# Designing a minibinder for a manganese transport regulator

The surface this binder covers on its target, a manganese transport regulator from Bacillota, combines exposed helical side chains with neighbouring strands and loops. It offers a mix of nonpolar, polar and positively charged groups. The binder is a helical protein of 66 residues. Every structure and outcome here is a prediction, and none comes from a binding measurement.

Target sequence: MLSPSLEDYLEEIYRFSLHNDVVRVSDIAACLDVTMPSVNSAIRKLSNENYLIYKRYKELVLTNKGRRVGKFLVERNSILQKFLQVINSACDVKAEAEAMEHYLSLPTIRSIESLLDFMESNRDCYKKFLEHCRHRQEKGLGLVNGYKD

Starting binder: RSLREEEEILLEYYRRQGFDEENLEWFRAQAAEARAESPEEYQEYLDYLEEEFAGNDPDYLALRRQ

Backbone model:
Amino acid sequence: MLSPSLEDYLEEIYRFSLHNDVVRVSDIAACLDVTMPSVNSAIRKLSNENYLIYKRYKELVLTNKGRRVGKFLVERNSILQKFLQVINSACDVKAEAEAMEHYLSLPTIRSIESLLDFMESNRDCYKKFLEHCRHRQEKGLGLVNGYKD
Amino acid sequence: RSLREEEEILLEYYRRQGFDEENLEWFRAQAAEARAESPEEYQEYLDYLEEEFAGNDPDYLALRRQ
């Protein structure tokens, strides 16, 4: 299992791979705001686990394993961002998705995905959910709404 | 200047940039693979390393003049 740090590197490398066949260390370093040595250390670890290879000694590319896992990581992040929006959270959606994504189990991700699909397919149900949210806020119901101003 | 000397200059530059010994050994291993293939592959790999990690950095250029 990849550490949260290595997941973040692989996710970003996968995002770059959608536009480029060859991954450049400098591009990853700039995107993640980390040093070149730190990126190279992550690439070495990912390469040792067969997520990346050097093709012809100079072309750093994702393996089939790396693309498969990278795609999952990107899609997981997207599902969680959509979840936060659908549950009507006024949070920084990207920041919160990134904070929690490494710690959720696959059964939980599956359940979240099912909930999202259900609400999208049942717009009248979702409308009732939103009305309920407004009522709770107007009446100060629940833990957070009743806490204070 | 020989390709082996070029490799050592690049690795010394990387050490000064904060690459640890595991990173340096990883670069050495790949260079050795390229060298075993041909002088042309070795040259191409060193050119890649220079462009990707050093470029025209004044600190690297200064090291080359030594």

Each design is built from the incumbent, the best design so far, and compared with it. Residues belong to the binder unless identified as the target's.

## 1. What does E52F do?

It underperforms the starting binder in silico. E52, in helix 3, forms a salt bridge with target R24 and a hydrogen bond to the backbone of target V25. Phenylalanine can make neither, which may be why the variant cannot be placed reliably on the target.

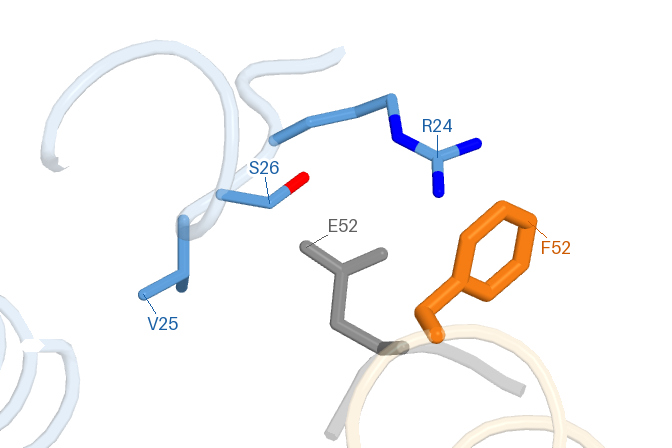
E52F is laid onto the earlier design's pose, with the old side chain gray, the new one orange, and target R24, V25 and S26 blue. Dashes in these pictures mark polar contacts in a single prediction; the description keeps to bonds found in a majority of the models.

## 2. How does Q30I fare?

This design outperforms the start in silico and becomes the incumbent. Q30, in helix 2, only grazes target Y54 and Y57, whereas isoleucine rests against both. A branched, nonpolar side chain probably suits these rings better than a polar amide does. E41 also gains contact with target Y57.

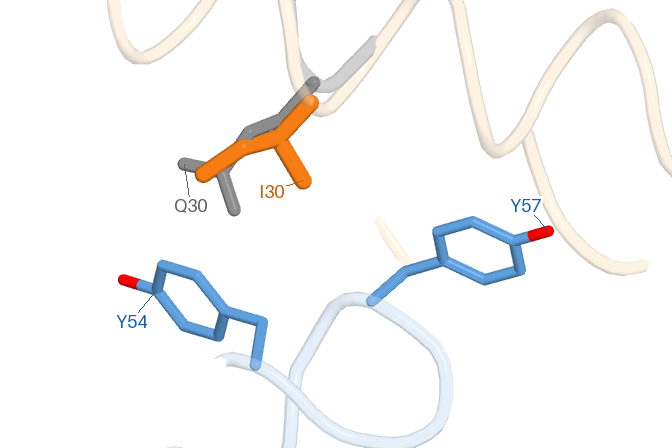
Q30I is shown beside target Y54 and Y57.

## 3. What follows from Y45R?

In silico, it underperforms by a wide margin. Y45, in helix 3, lies against target Y57. Arginine keeps that contact and adds a hydrogen bond to the backbone of target R56, but A34 and E37 both lose their hold on target Y57. The new bond seems poor compensation for disturbing the residues around that ring.

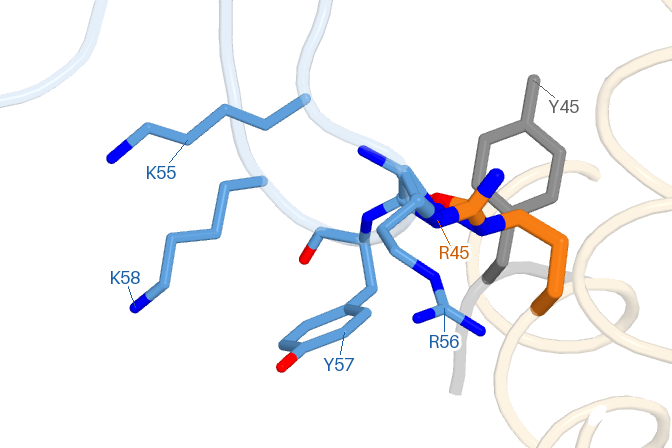
Y45R appears with target K55, R56, Y57 and K58.

## 4. What is the effect of E41A?

The replacement outperforms the incumbent in silico and is carried forward. Alanine at this helix 3 position touches target Y57, as glutamate does. Elsewhere, hydrogen bonds appear between the E33 backbone and target Y57, and between Y48 and target Y54. The smaller side chain may let its neighbours settle more favorably around the tyrosines.

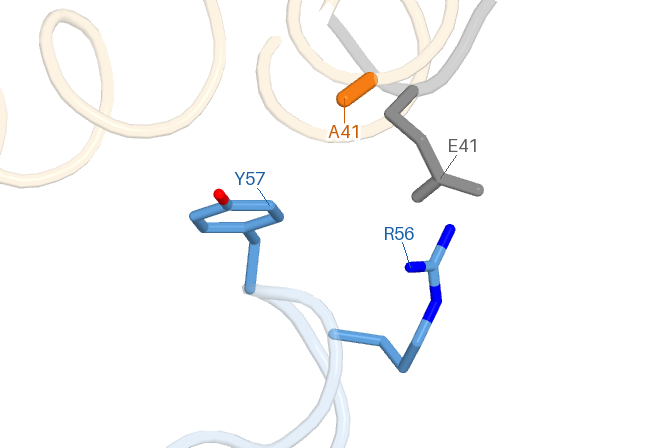
E41A is shown near target R56 and Y57.

## 5. How does I30F compare?

It underperforms heavily in silico, so I30 stays. Isoleucine contacts target Y57, while phenylalanine lies against target Y54 and R56. Although Y48 gains contact with target Y57, that tyrosine loses its packing with A34 and its hydrogen bonds to E37 and the E33 backbone. The larger ring probably crowds this part of helix 2.

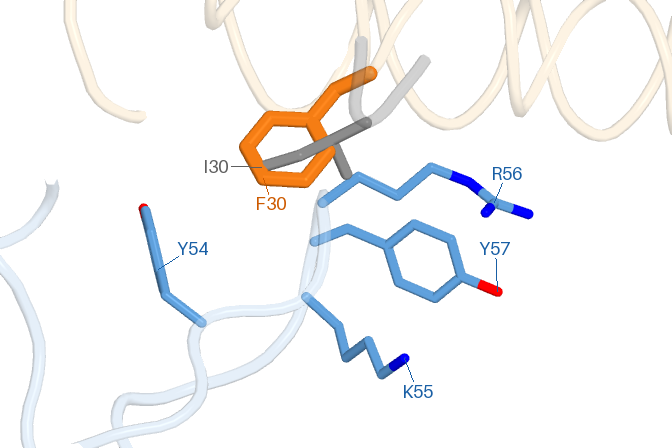
I30F is drawn with target Y54, K55, R56 and Y57.

## 6. What happens with E33A?

The design performs about level with the incumbent in silico and is not adopted. The hydrogen bond from this helix 2 position to target Y57 uses the binder's backbone, so alanine preserves it. Alanine also nestles against that ring, without evident benefit.

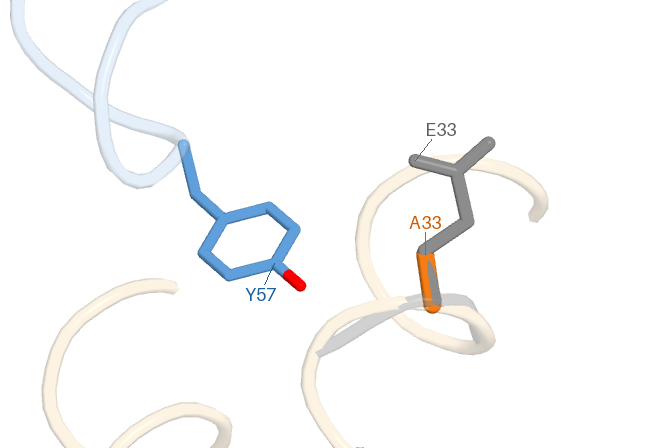
E33A appears next to target Y57.

## 7. What does E52H do?

It underperforms the incumbent severely in silico. E52 pairs with target R24 and hydrogen-bonds to the backbone of target V25 and S26, whereas the histidine variant has no dependable pose. Histidine is polar but mostly neutral. Together with E52F, this suggests that the site needs a carboxylate's charge and geometry.

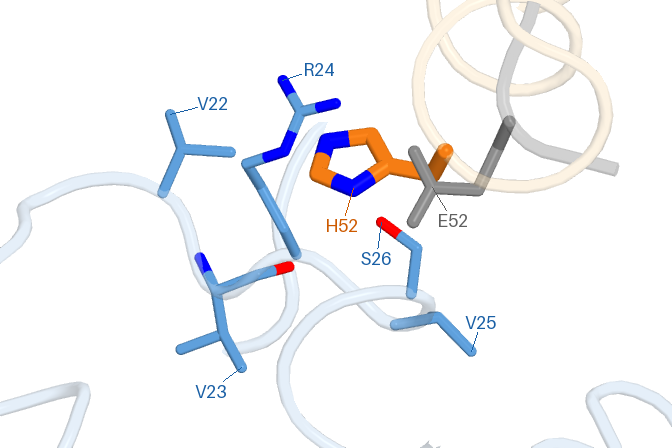
E52H is shown with target residues V22 through S26.

## 8. How does F19I fare?

This replacement falls far short, underperforming in silico. F19, in the loop before helix 2, covers target M36, P37 and N40. With isoleucine, no trustworthy arrangement of the complex emerges. A shorter, branched side chain may be unable to span the patch as a flat ring does.

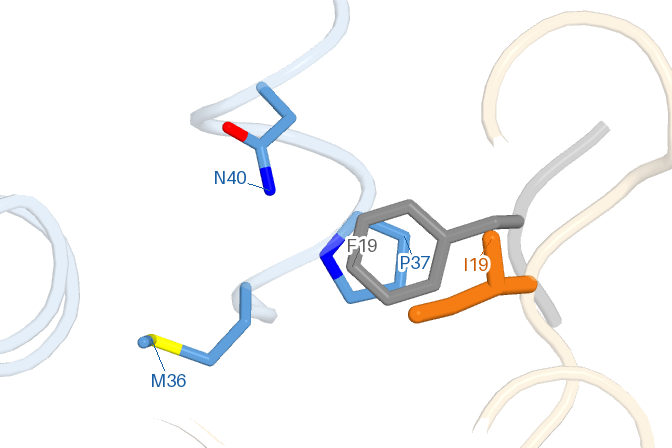
F19I is drawn beside target M36, P37 and N40.

## 9. What follows from Y14L?

The design outperforms in silico and takes over as incumbent. Neither tyrosine nor leucine at this helix 1 position touches the target consistently, and the only contact change is that F53 parts from target N40. The contacts do not explain the gain, though leucine might favor the binder's own helical fold.

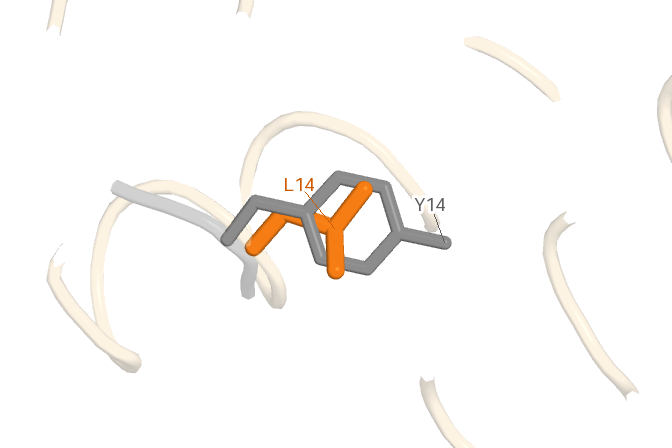
Y14L is shown with no target residue near enough to draw.

## 10. What is the effect of F19Y?

In silico, the design greatly underperforms the incumbent. Tyrosine adds only a hydroxyl to the loop ring that covers target M36, P37 and N40, yet the binder's placement becomes uncertain. The hydroxyl may be hard to accommodate in this particular sequence, but there are no reliable new contacts to show why.

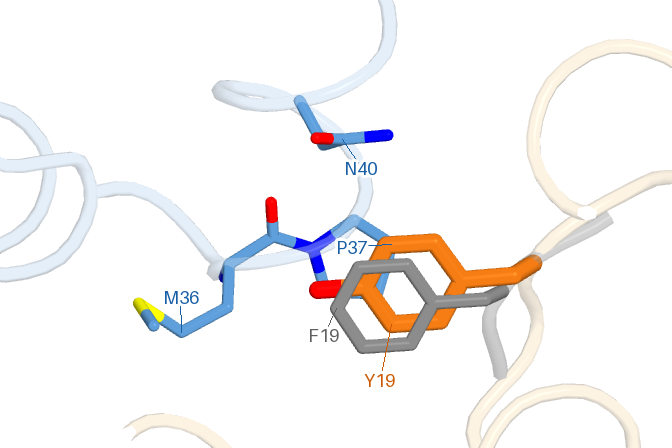
F19Y appears with target M36, P37 and N40.

## 11. How does A34I compare?

It underperforms by a large margin in silico. Both alanine and isoleucine at this helix 2 position touch target Y57, so the contacts alone give no reason. Plausibly, the space beside the ring fits a methyl group and little more.

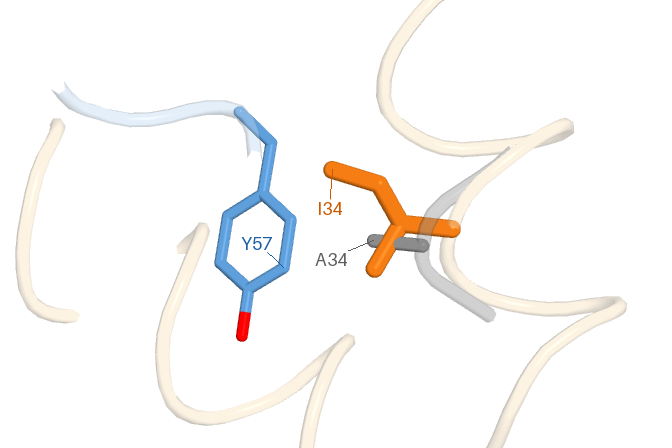
A34I is shown against target Y57.

## 12. What happens with W26H?

The histidine design underperforms in silico. W26, in helix 2, spreads across target N40, I43, R44 and Y54, while histidine reaches only the latter two. Packing is also lost between E22 and target R44, A41 and target Y57, and Y48 and target Y54. A small, polar ring probably fills this broad site poorly.

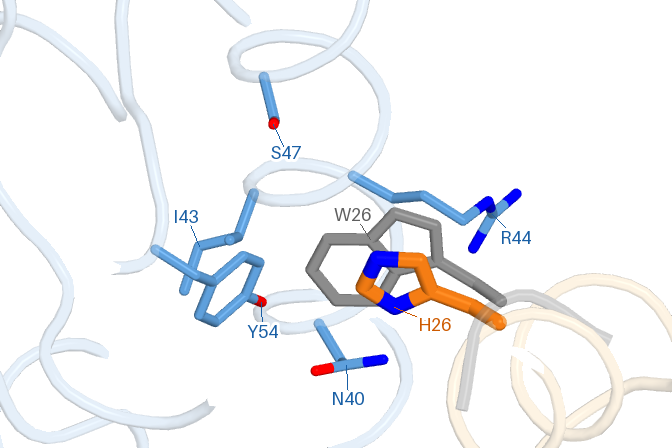
W26H is drawn among target N40, I43, R44, S47 and Y54.

## 13. What does E33R do?

It roughly ties with the incumbent in silico, and E33 is retained. Arginine keeps the backbone hydrogen bond to target Y57 but does not pack against the ring, and E52 loses its bond to the backbone of target S26. Since even charge reversal makes little difference, the side chain at position 33 appears to matter little.

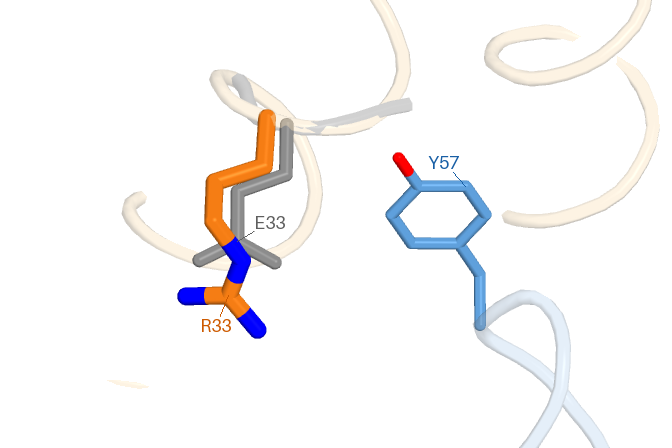
E33R appears beside target Y57.

## 14. How do F19Y, W26F and E33A fare together?

The combination outperforms the incumbent in silico, and all three replacements are carried forward. Y19 covers target M36, P37 and N40, as phenylalanine does. F26 keeps target I43, R44 and Y54 while trading target N40 for S47. A33 touches target Y57 without the backbone hydrogen bond. Elsewhere, F53 regains target N40, and N23 exchanges a hydrogen bond to target R44 for one to the backbone of target S41.

Alone, F19Y is strongly unfavorable and E33A is neutral, so context evidently matters. Perhaps a smaller ring at position 26 lets the interface adjust to Y19, but W26F is not tested alone, and no single replacement can take the credit.

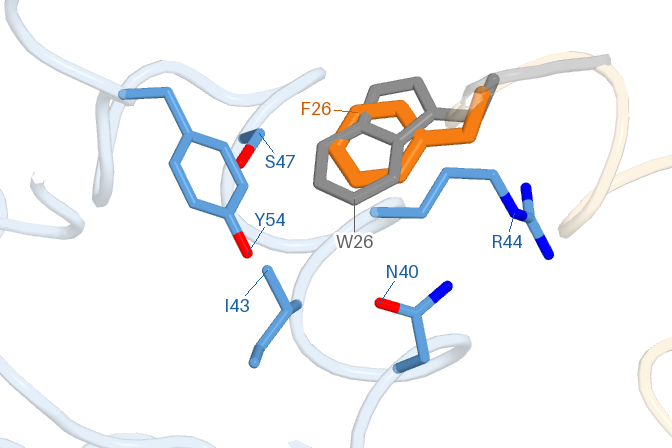
W26F is shown with target N40, I43, R44, S47 and Y54.

## 15. What follows from A34V?

This design underperforms in silico, leaving A34 in place. Valine still meets target Y57, but A33 and A41 no longer do. As with isoleucine, a branched side chain may hold the ring away from the binder. Both also favor helices less than alanine does.

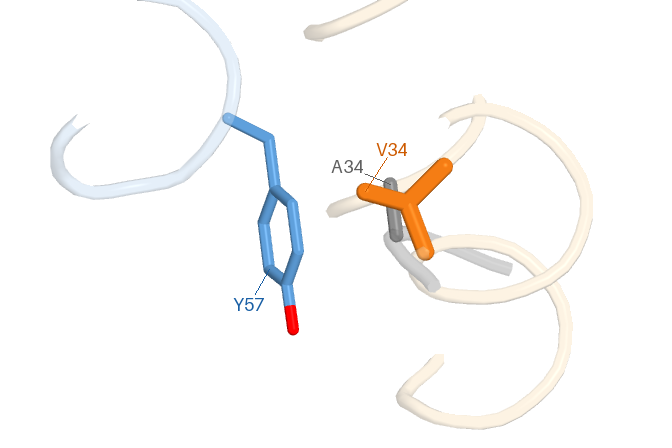
A34V is drawn next to target Y57.

## 16. How do Y19F, F26W and A41E fare together?

Restoring these starting residues gives a design that underperforms the incumbent in silico. F19 covers the same patch as Y19. W26 keeps target R44, S47 and Y54 but loses target I43. E41 still touches target Y57 and adds a salt bridge to target R56. Meanwhile, N23 loses its bond to the backbone of target S41, and F53 leaves target N40. These losses may outweigh the salt bridge, though the cost cannot be assigned to one replacement.

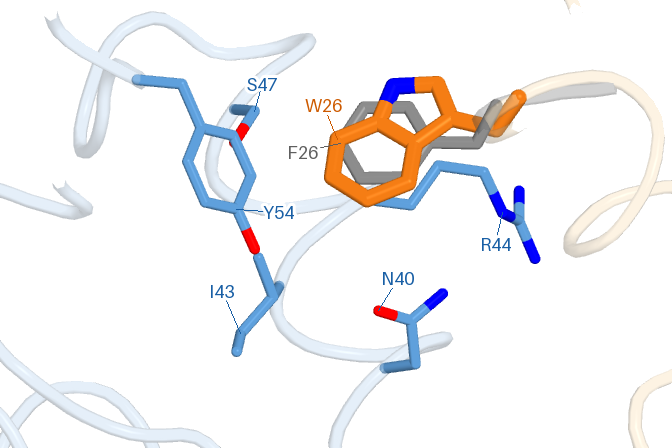
F26W appears among target N40, I43, R44, S47 and Y54.

## 17. What is the effect of Y19I?

It underperforms drastically in silico. The ring covering target M36, P37 and N40 is gone, and the binder has no convincing modelled position. This echoes F19I and supports the inference that the loop needs an aromatic side chain.

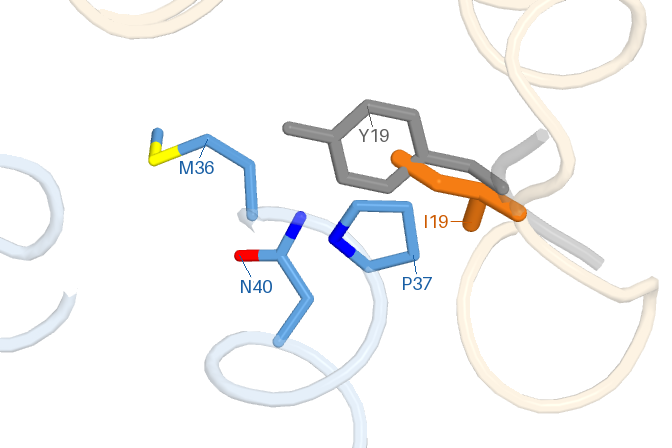
Y19I is shown near target M36, P37 and N40.

## What this target wants from a binder

Design 14 is the best overall. It carries Y14L, F19Y, W26F, Q30I, E33A and E41A, far outperforms the start in silico, and has a confidently predicted interface.

Final binder: RSLREEEEILLEYLRRQGYDEENLEFFRAIAAAARAESPEAYQEYLDYLEEEFAGNDPDYLALRRQ

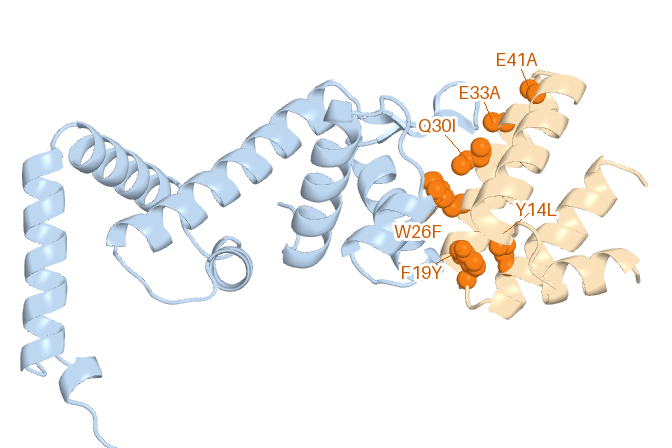
The whole final complex shows the target in pale blue and the binder in pale orange, with side chains that differ from the start as orange spheres.

The predictions favor a close fit around target Y57, with isoleucine at binder position 30, alanine at 34 and 41, and Y45 and E37 completing the enclosure. They favor glutamate at 52, facing target R24 and the adjoining backbone. They also favor aromatic rings at 19, over target M36, P37 and N40, and at 26, over target I43, R44, S47 and Y54. Tyrosine at 19 succeeds only alongside F26 and A33.

E22, N23, F27, E44, Y48 and F53 also contribute modelled contacts, although alternatives are untested. Position 33 is tolerant, and leucine is preferred to tyrosine at 14, away from the interface.

The predictions argue against removing the carboxylate at 52, and against isoleucine at 19 or histidine at 26. Near target Y57, they advise avoiding phenylalanine at 30, branched side chains at 34 and arginine at 45, even where a replacement adds a contact of its own.